# A nanobody against ribosome-binding factor A

The target is ribosome-binding factor A from a Parcubacteria group bacterium, a member of a family that helps the small ribosomal subunit mature. The site spans a helix, the loop after it and neighbouring strands.

Target sequence: MKERRRERLASFIREELPDFFKQEFDVLVNVLISILHIEITESGARTDVFVSVFPDDHKEQVAKALKMRENKAAHFLRSRLRSKYAPAVRFHVR

Starting nanobody: QVQLQESGGGLVQAGGSLRLSCAASGNTISKRAMGWYRQAPGKEREFVAAIDVKGRTKYADSVKGRFTISRDNAKNTVYLQMNSLKPEDTAVYYCASNLLTYWGQGTQVTVSS

This is the structural model for those sequences.
């Protein structure tokens, strides 16, 4: 996948992914989850999403919840991209 | 749900100060973690500061010691005091509520050398 195409895809995912967070975590009003950056593999097969969690004492809870939802996130992104294929999604809490 | 409106941006000389405000409506912010983010031209939106319901704060390394986030729950408002401004602080500043699900329209901050 060309670098410009990966950059456009990452920008699109950054703009769309907050809706997924809203769907899945709206009840967590006392926690701020921030997207730090997004990396897409050269093949386009995997999207790595790096996030921070505030306050820090919620990191483990949020990391577990995100891990459990990686496949659901991939499905969500496939539908927003209007793509026949969904990239794998991996969340990394920093 | 909650609607956010940023204000207080403008043009300022390097070394100067600005105070940004984020007025919330539609719901109270007293039980919400709140944050400030910024986006410079051609760059991704980046984290600046956050404050939780207990008043605990976190800052990006690039602004520690210069910026202060605070909240006034009675006014349903969050503030960002920005001191010792540098040209690299030039950006549109956004207020956000929990999970990045509620954003304001942004306020432009321009720091001239």
């Amino acid at each position: 996948m060309k670098e410009r195409r990966r950059e456009r895809l990452a920008s699109f995912i950054r703009e769309e992914l907050p809706d997924f967070f809203k769907q899945e975590f709206d009840v967590l009003v006392n926690v701020l989850i921030s997207i730090l950056h997004i990396e897409i593999t050269e093949s386009g097969a995997r999207t790595d999403v790096f996030v921070s969690v505030f306050p820090d004492d919620h990191k483990e809870q949020v990391a577990k919840a995100l891990k459990m939802r990686e496949n659901k996130a991939a499905h969500f992104l496939r539908s927003r991209l209007r793509s026949k294929y969904a990239p794998a999604v991996r969340f990394h809490v920093r | 749900q909650v609607q956010l409106q940023e204000s207080g941006g403008g043009l300022v000389q390097a070394g100067g100060s600005l105070r940004l405000s984020c007025a919330a409506s539609g719901n109270t912010i007293s039980k919400r973690a709140m944050g400030w983010y910024r986006q410079a031209p051609g760059k991704e939106r980046e984290f600046v500061a956050a404050i939780d319901v207990k008043g605990r704060t976190k800052y990006a390394d690039s602004v520690k010691g210069r910026f202060t986030i605070s909240r006034d729950n009675a006014k349903n408002t969050v503030y960002l005091q920005m001191n010792s401004l540098k040209p690299e602080d030039t950006a549109v500043y956004y207020c956000a509520s929990n999970l990045l699900t509620y954003w304001g329209q942004g306020t432009q901050v321009t720091v001239s050398s």

All structures and binding outcomes here are computed, and none has been measured. Residues are numbered sequentially along each chain, without an antibody numbering scheme. Each mutant carries one swap on the template, meaning the best design so far.

## CDR1 and CDR3 along the target's loop and helix

Next to the template, the mutant with asparagine in place of Arg32 is predicted to bind about equally well. The CDR1 arginine lies against the target's Val29, which the shorter asparagine only grazes. That contact seems dispensable here, and the template is unchanged.

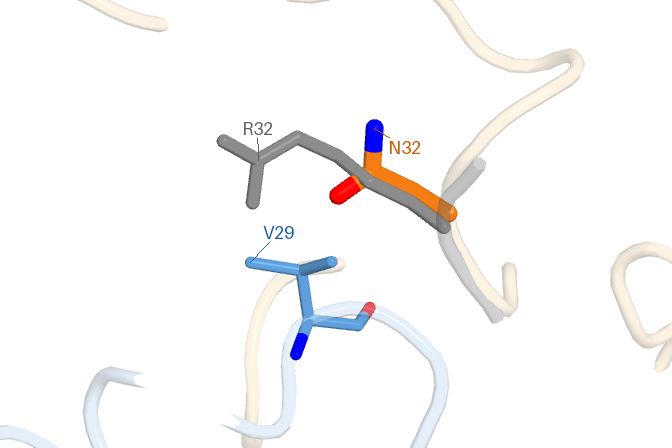
Asparagine in place of Arg32 near the target's Val29, with the old side chain gray, the new one orange and target residues blue. The close-ups each come from a single predicted structure, whose polar contacts are dashed; the text counts only contacts that most of the models share.

Carrying lysine in place of Leu100, the binder is expected to attach about as firmly. This CDR3 leucine rests on the target's Ile33 and Ser34, whereas lysine lies along the target's Lys22. The new packing may offset the lost contacts and the closeness of two positive charges. Leu100 stays.

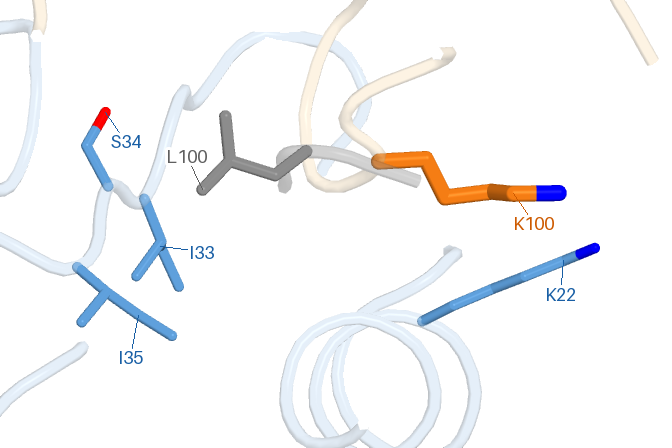
Lysine in place of Leu100, with the target's Lys22, Ile33, Ser34 and Ile35.

With asparagine in place of Lys31, the predicted interface is better than the template's. The CDR1 lysine hardly reaches the target's Val29 and Asn30, while asparagine settles against Val29. A shorter, neutral side chain probably fits this loop more closely. This mutant becomes the template.

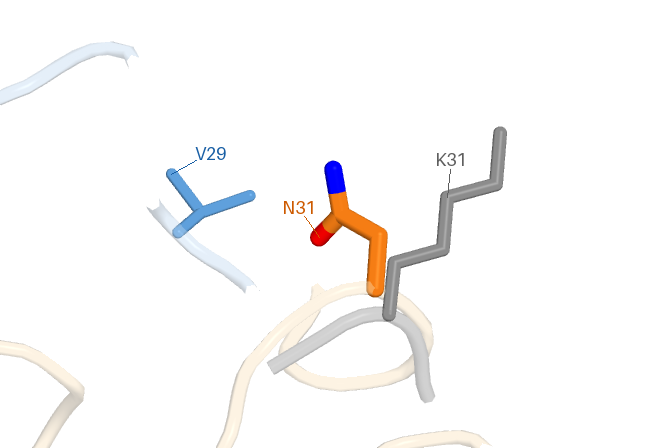
Asparagine in place of Lys31, beside the target's Val29.

## CDR2 and CDR1 around the target's Phe54 and Val29

With threonine in place of Asp52, the modelled complex is far less stable. The CDR2 aspartate sits against the target's Phe54, but the mutant cannot be placed on the target with confidence, so its contacts offer no explanation. Asp52 stays.

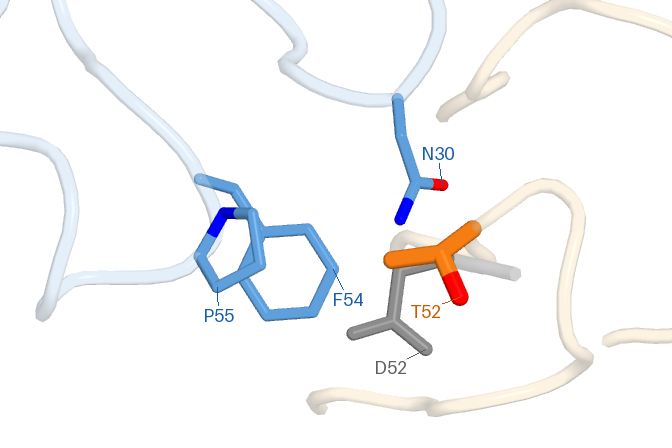
Threonine in place of Asp52, with the target's Asn30, Phe54 and Pro55.

The mutant with asparagine in place of Lys58 is predicted to bind worse than the template. Both side chains meet the target's Phe54 from CDR2. Lysine's long, flexible chain and positive charge may suit an aromatic ring better, and it is retained.

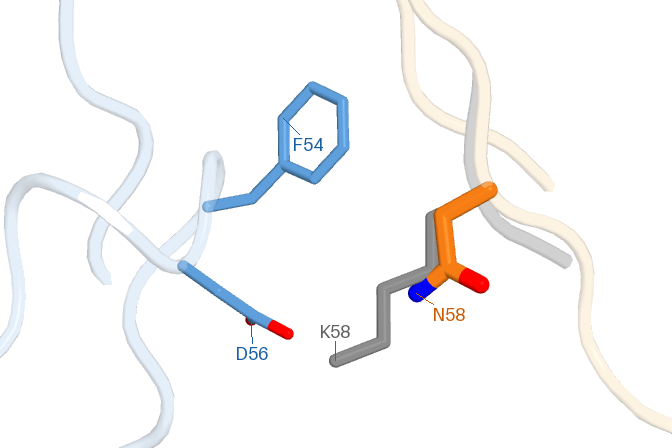
Asparagine in place of Lys58, with the target's Phe54 and Asp56.

Given serine in place of Arg32, the binder is expected to hold less firmly. Serine gives up most of arginine's contact with the target's Val29. So did asparagine, without a penalty on the earlier template, so that loss alone does not explain the result. Arg32 remains.

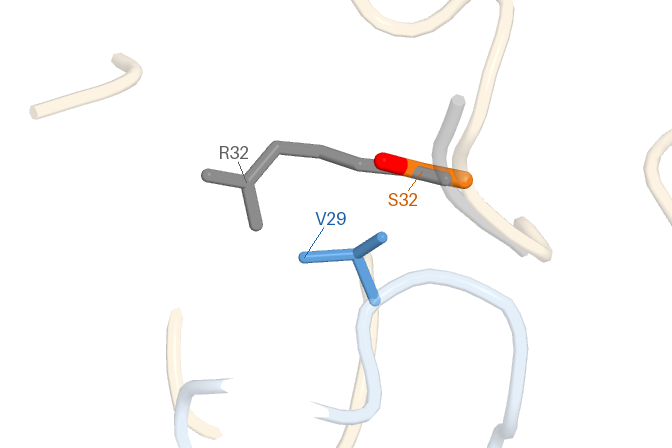
Serine in place of Arg32, near the target's Val29.

The interface with tyrosine in place of Met34 is likely worse than the template's. Either residue only brushes the target's Leu32, but the binder's neighbouring Ala33 now loses its contact with that leucine. The bulky ring may disturb the base of CDR1, and methionine is kept.

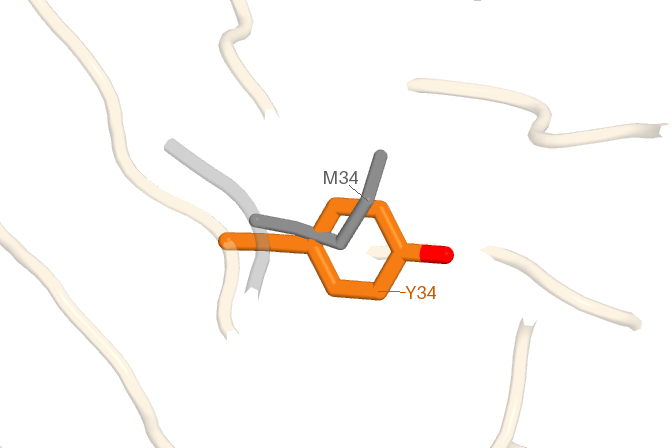
Tyrosine in place of Met34, with no target residue close enough to be drawn.

## CDR2 at the target's Asn30

With serine in place of Val53, the complex is computed to be more stable. Valine scarcely meets the target's Asn30, whereas serine hydrogen-bonds to it through both backbone and side chain. The binder's Ala33 adds a backbone hydrogen bond to Asn30 and its Asp52 closes against the same residue, although Arg32 leaves the target's Val29. A small hydroxyl side chain seems to let the asparagine's amide nestle between CDR1 and CDR2. This mutant becomes the template.

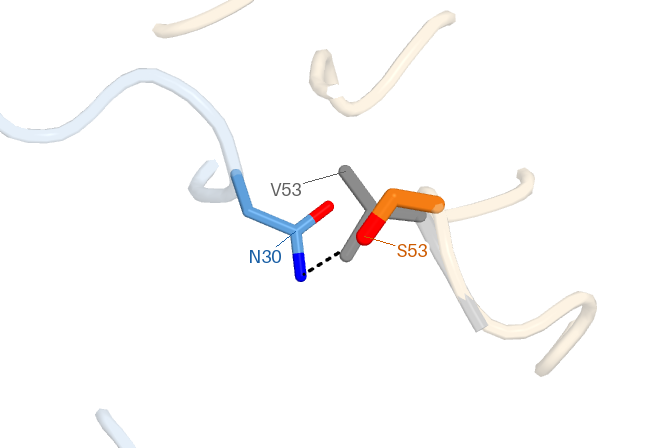
Serine in place of Val53, beside the target's Asn30.

Compared with this template, the mutant with alanine in place of Asp52 is predicted to bind far worse. Alanine still touches the target's Phe54 but loses Asn30, and the hydrogen bonds to Asn30 from the binder's Ala33 and Ser53 vanish. New packing by the binder's Arg32, Leu100 and Tyr102 does not compensate. Taken with the threonine result, this suggests that aspartate helps hold CDR2 in its binding shape, and it stays.

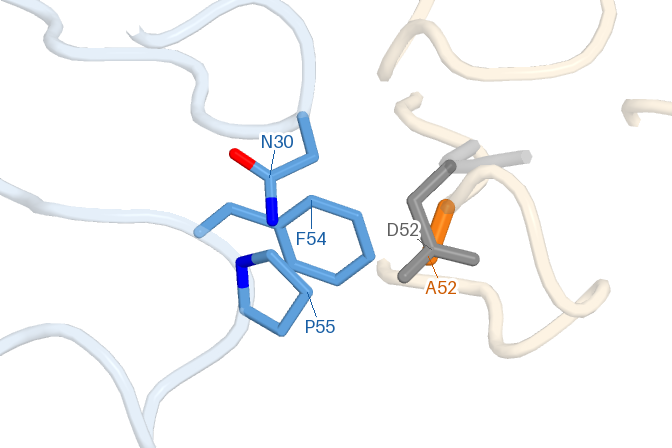
Alanine in place of Asp52, with the target's Asn30, Phe54 and Pro55.

Carrying isoleucine in place of Ser53, the binder is expected to attach less firmly. Isoleucine leans on the target's Asn30 without serine's hydrogen bonds. Backbone bonds from the binder's Ala33 to Asn30 and from its Leu99 to the target's Val31 also go. Extra packing elsewhere appears to be a poor exchange for these, so Ser53 is kept.

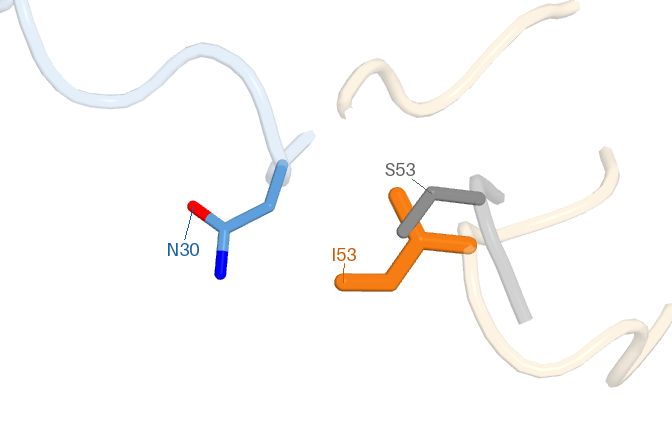
Isoleucine in place of Ser53, beside the target's Asn30.

## CDR3 and CDR2 at the target's aromatic residues

With glutamine in place of Leu99, the interface is likely better than the template's. The CDR3 leucine contacts the target's Phe25, Val31 and Ile33, with a backbone hydrogen bond to Val31. Glutamine keeps Phe25 and Ile33, reaches Phe21, and hydrogen-bonds to the target's backbone at Leu28 and Val31. Its advantage is probably a chain that can pack while its amide tip satisfies the loop's backbone. The swap is carried forward.

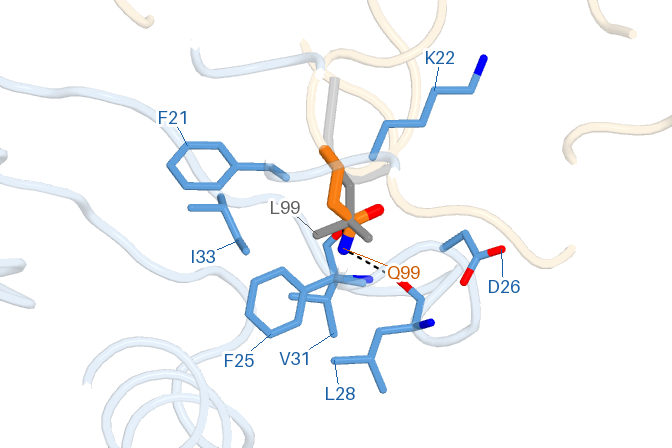
Glutamine in place of Leu99, with the target's Phe21, Phe25, Leu28, Val31 and Ile33.

With tryptophan in place of Ile51, the modelled complex is less stable. Both CDR2 residues have only a glancing contact with the target's Phe54, and the binder's Asn98 even gains a hydrogen bond to the backbone of the target's Asp26. The contacts do not account for the decline. Ile51 stays.

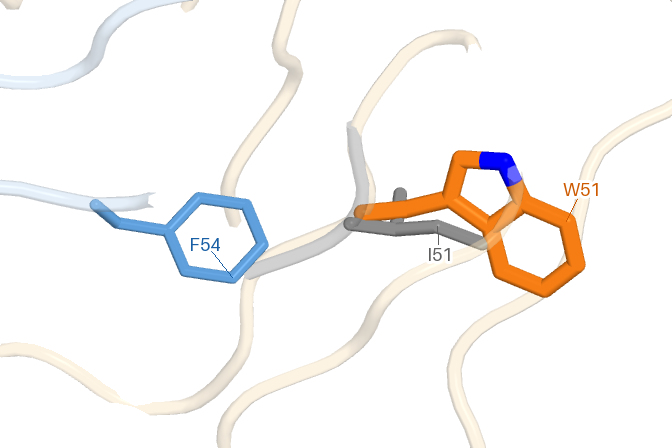
Tryptophan in place of Ile51, near the target's Phe54.

Next to the template, the mutant with tryptophan in place of Lys58 is predicted to bind far worse. Tryptophan touches the target's Pro55 as well as Phe54, and the framework's Tyr37 and Phe47 gain contacts, but the binder's Asp52 loses Phe54. The large ring may shift how CDR2 sits. Like asparagine, it also removes the flexible, charged chain beside Phe54, and lysine is retained.

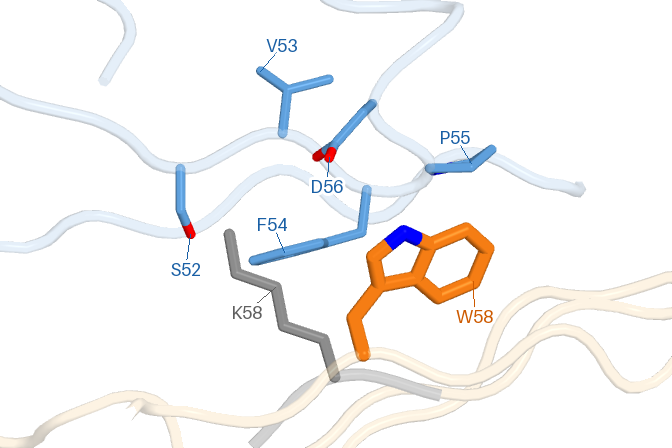
Tryptophan in place of Lys58, with the target's strand and loop from Ser52 to Asp56.

Given leucine in place of Asn98, the binder is expected to attach more firmly. The CDR3 asparagine rests only on the target's Val29, while leucine sits among its Phe21, Lys22, Phe25, Val31 and Ile33. The binder's Gln99 now contacts Val29 and makes a backbone hydrogen bond to Lys22, and its Phe47 meets the target's Ser34. Filling this largely hydrophobic patch with a nonpolar side chain is the likely benefit. This mutant becomes the template.

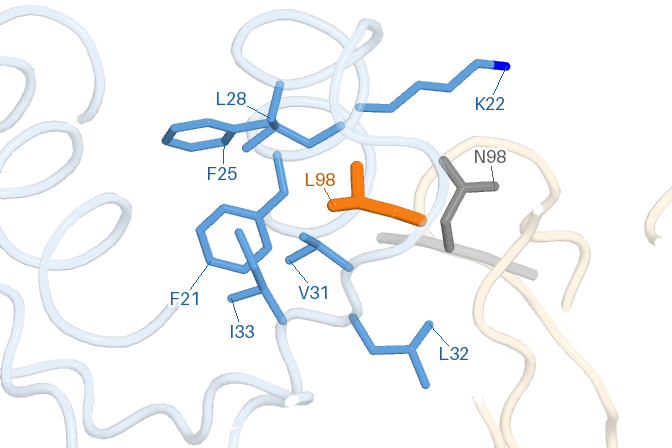
Leucine in place of Asn98, with the target's Phe21, Lys22, Phe25, Val31 and Ile33.

## Position 53 and the framework contacts

The interface with histidine in place of Ser53 is likely far worse than the template's. The ring lies against the target's Asn30, but the hydrogen bonds to it from binder positions 53 and 33 disappear. In the framework, Glu44 loses its hydrogen bond to the target's Ser11, and Arg45 its salt bridge to the target's Glu15. Crowding at Asn30 may tilt the whole binder. Serine stays.

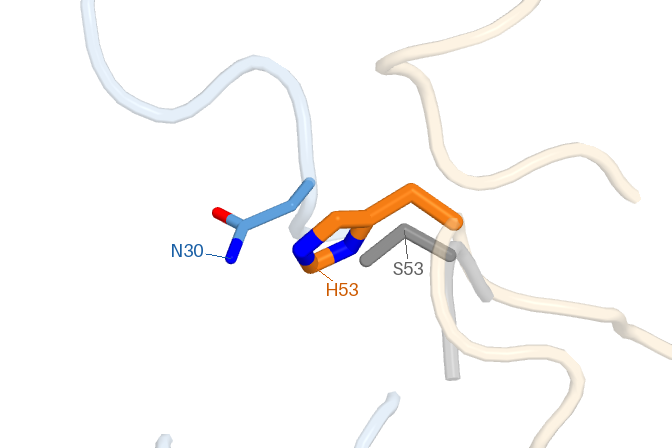
Histidine in place of Ser53, beside the target's Asn30.

With aspartate in place of Ser53, the complex is computed to be far less stable. Aspartate hardly contacts the target's Asn30, and the same hydrogen bonds are lost. The binder's Glu44 also loses its bond to the target's Ser11, and its Phe47 leaves the target's Ser34, though Arg32 regains Val29. Polarity alone seems insufficient: serine probably works by being small, neutral and able to donate a hydrogen bond. It is kept.

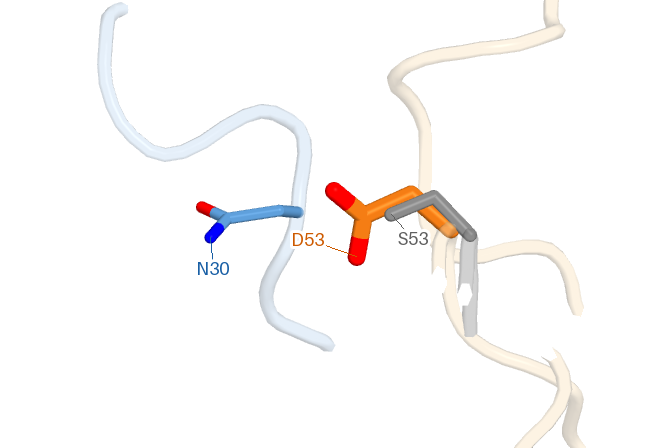
Aspartate in place of Ser53, near the target's Asn30.

## What the target wants from a binder

The best design carries Asn31, Ser53, Leu98 and Gln99. It is predicted to bind far better than the starting nanobody, with a confidently modelled interface.

Final sequence: QVQLQESGGGLVQAGGSLRLSCAASGNTISNRAMGWYRQAPGKEREFVAAIDSKGRTKYADSVKGRFTISRDNAKNTVYLQMNSLKPEDTAVYYCASLQLTYWGQGTQVTVSS

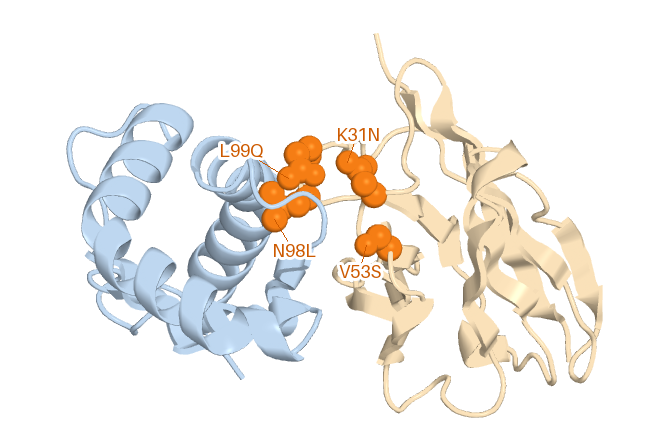
The final complex, with the target pale blue, the binder pale orange and side chains that differ from the start as orange spheres.

The predictions favor a hydrogen-bond network around the target's Asn30, built from the binder's Ser53, Asp52 and Ala33 backbone, with asparagine nearby at 31. In CDR3 they favor leucine at 98 to fill the patch formed by the target's Phe21, Phe25, Val31 and Ile33. Beside it, glutamine at 99 bonds in the final model to the target's backbone at Asp26 and Leu28.

The binder's Ala50, Asp52 and Lys58 cover the target's Phe54. Its Tyr37 bonds to the target's Ser34, and its Glu44, Arg45 and Arg56 pair with the target's Arg14, Glu15 and Asp57, although no mutant tests these four binder residues.

Binder position 100 tolerates lysine, and position 32 tolerates asparagine but not serine. The predictions argue against replacing Asp52 or Lys58, against larger or charged residues at 53, and against bulky aromatics at 34 and 51.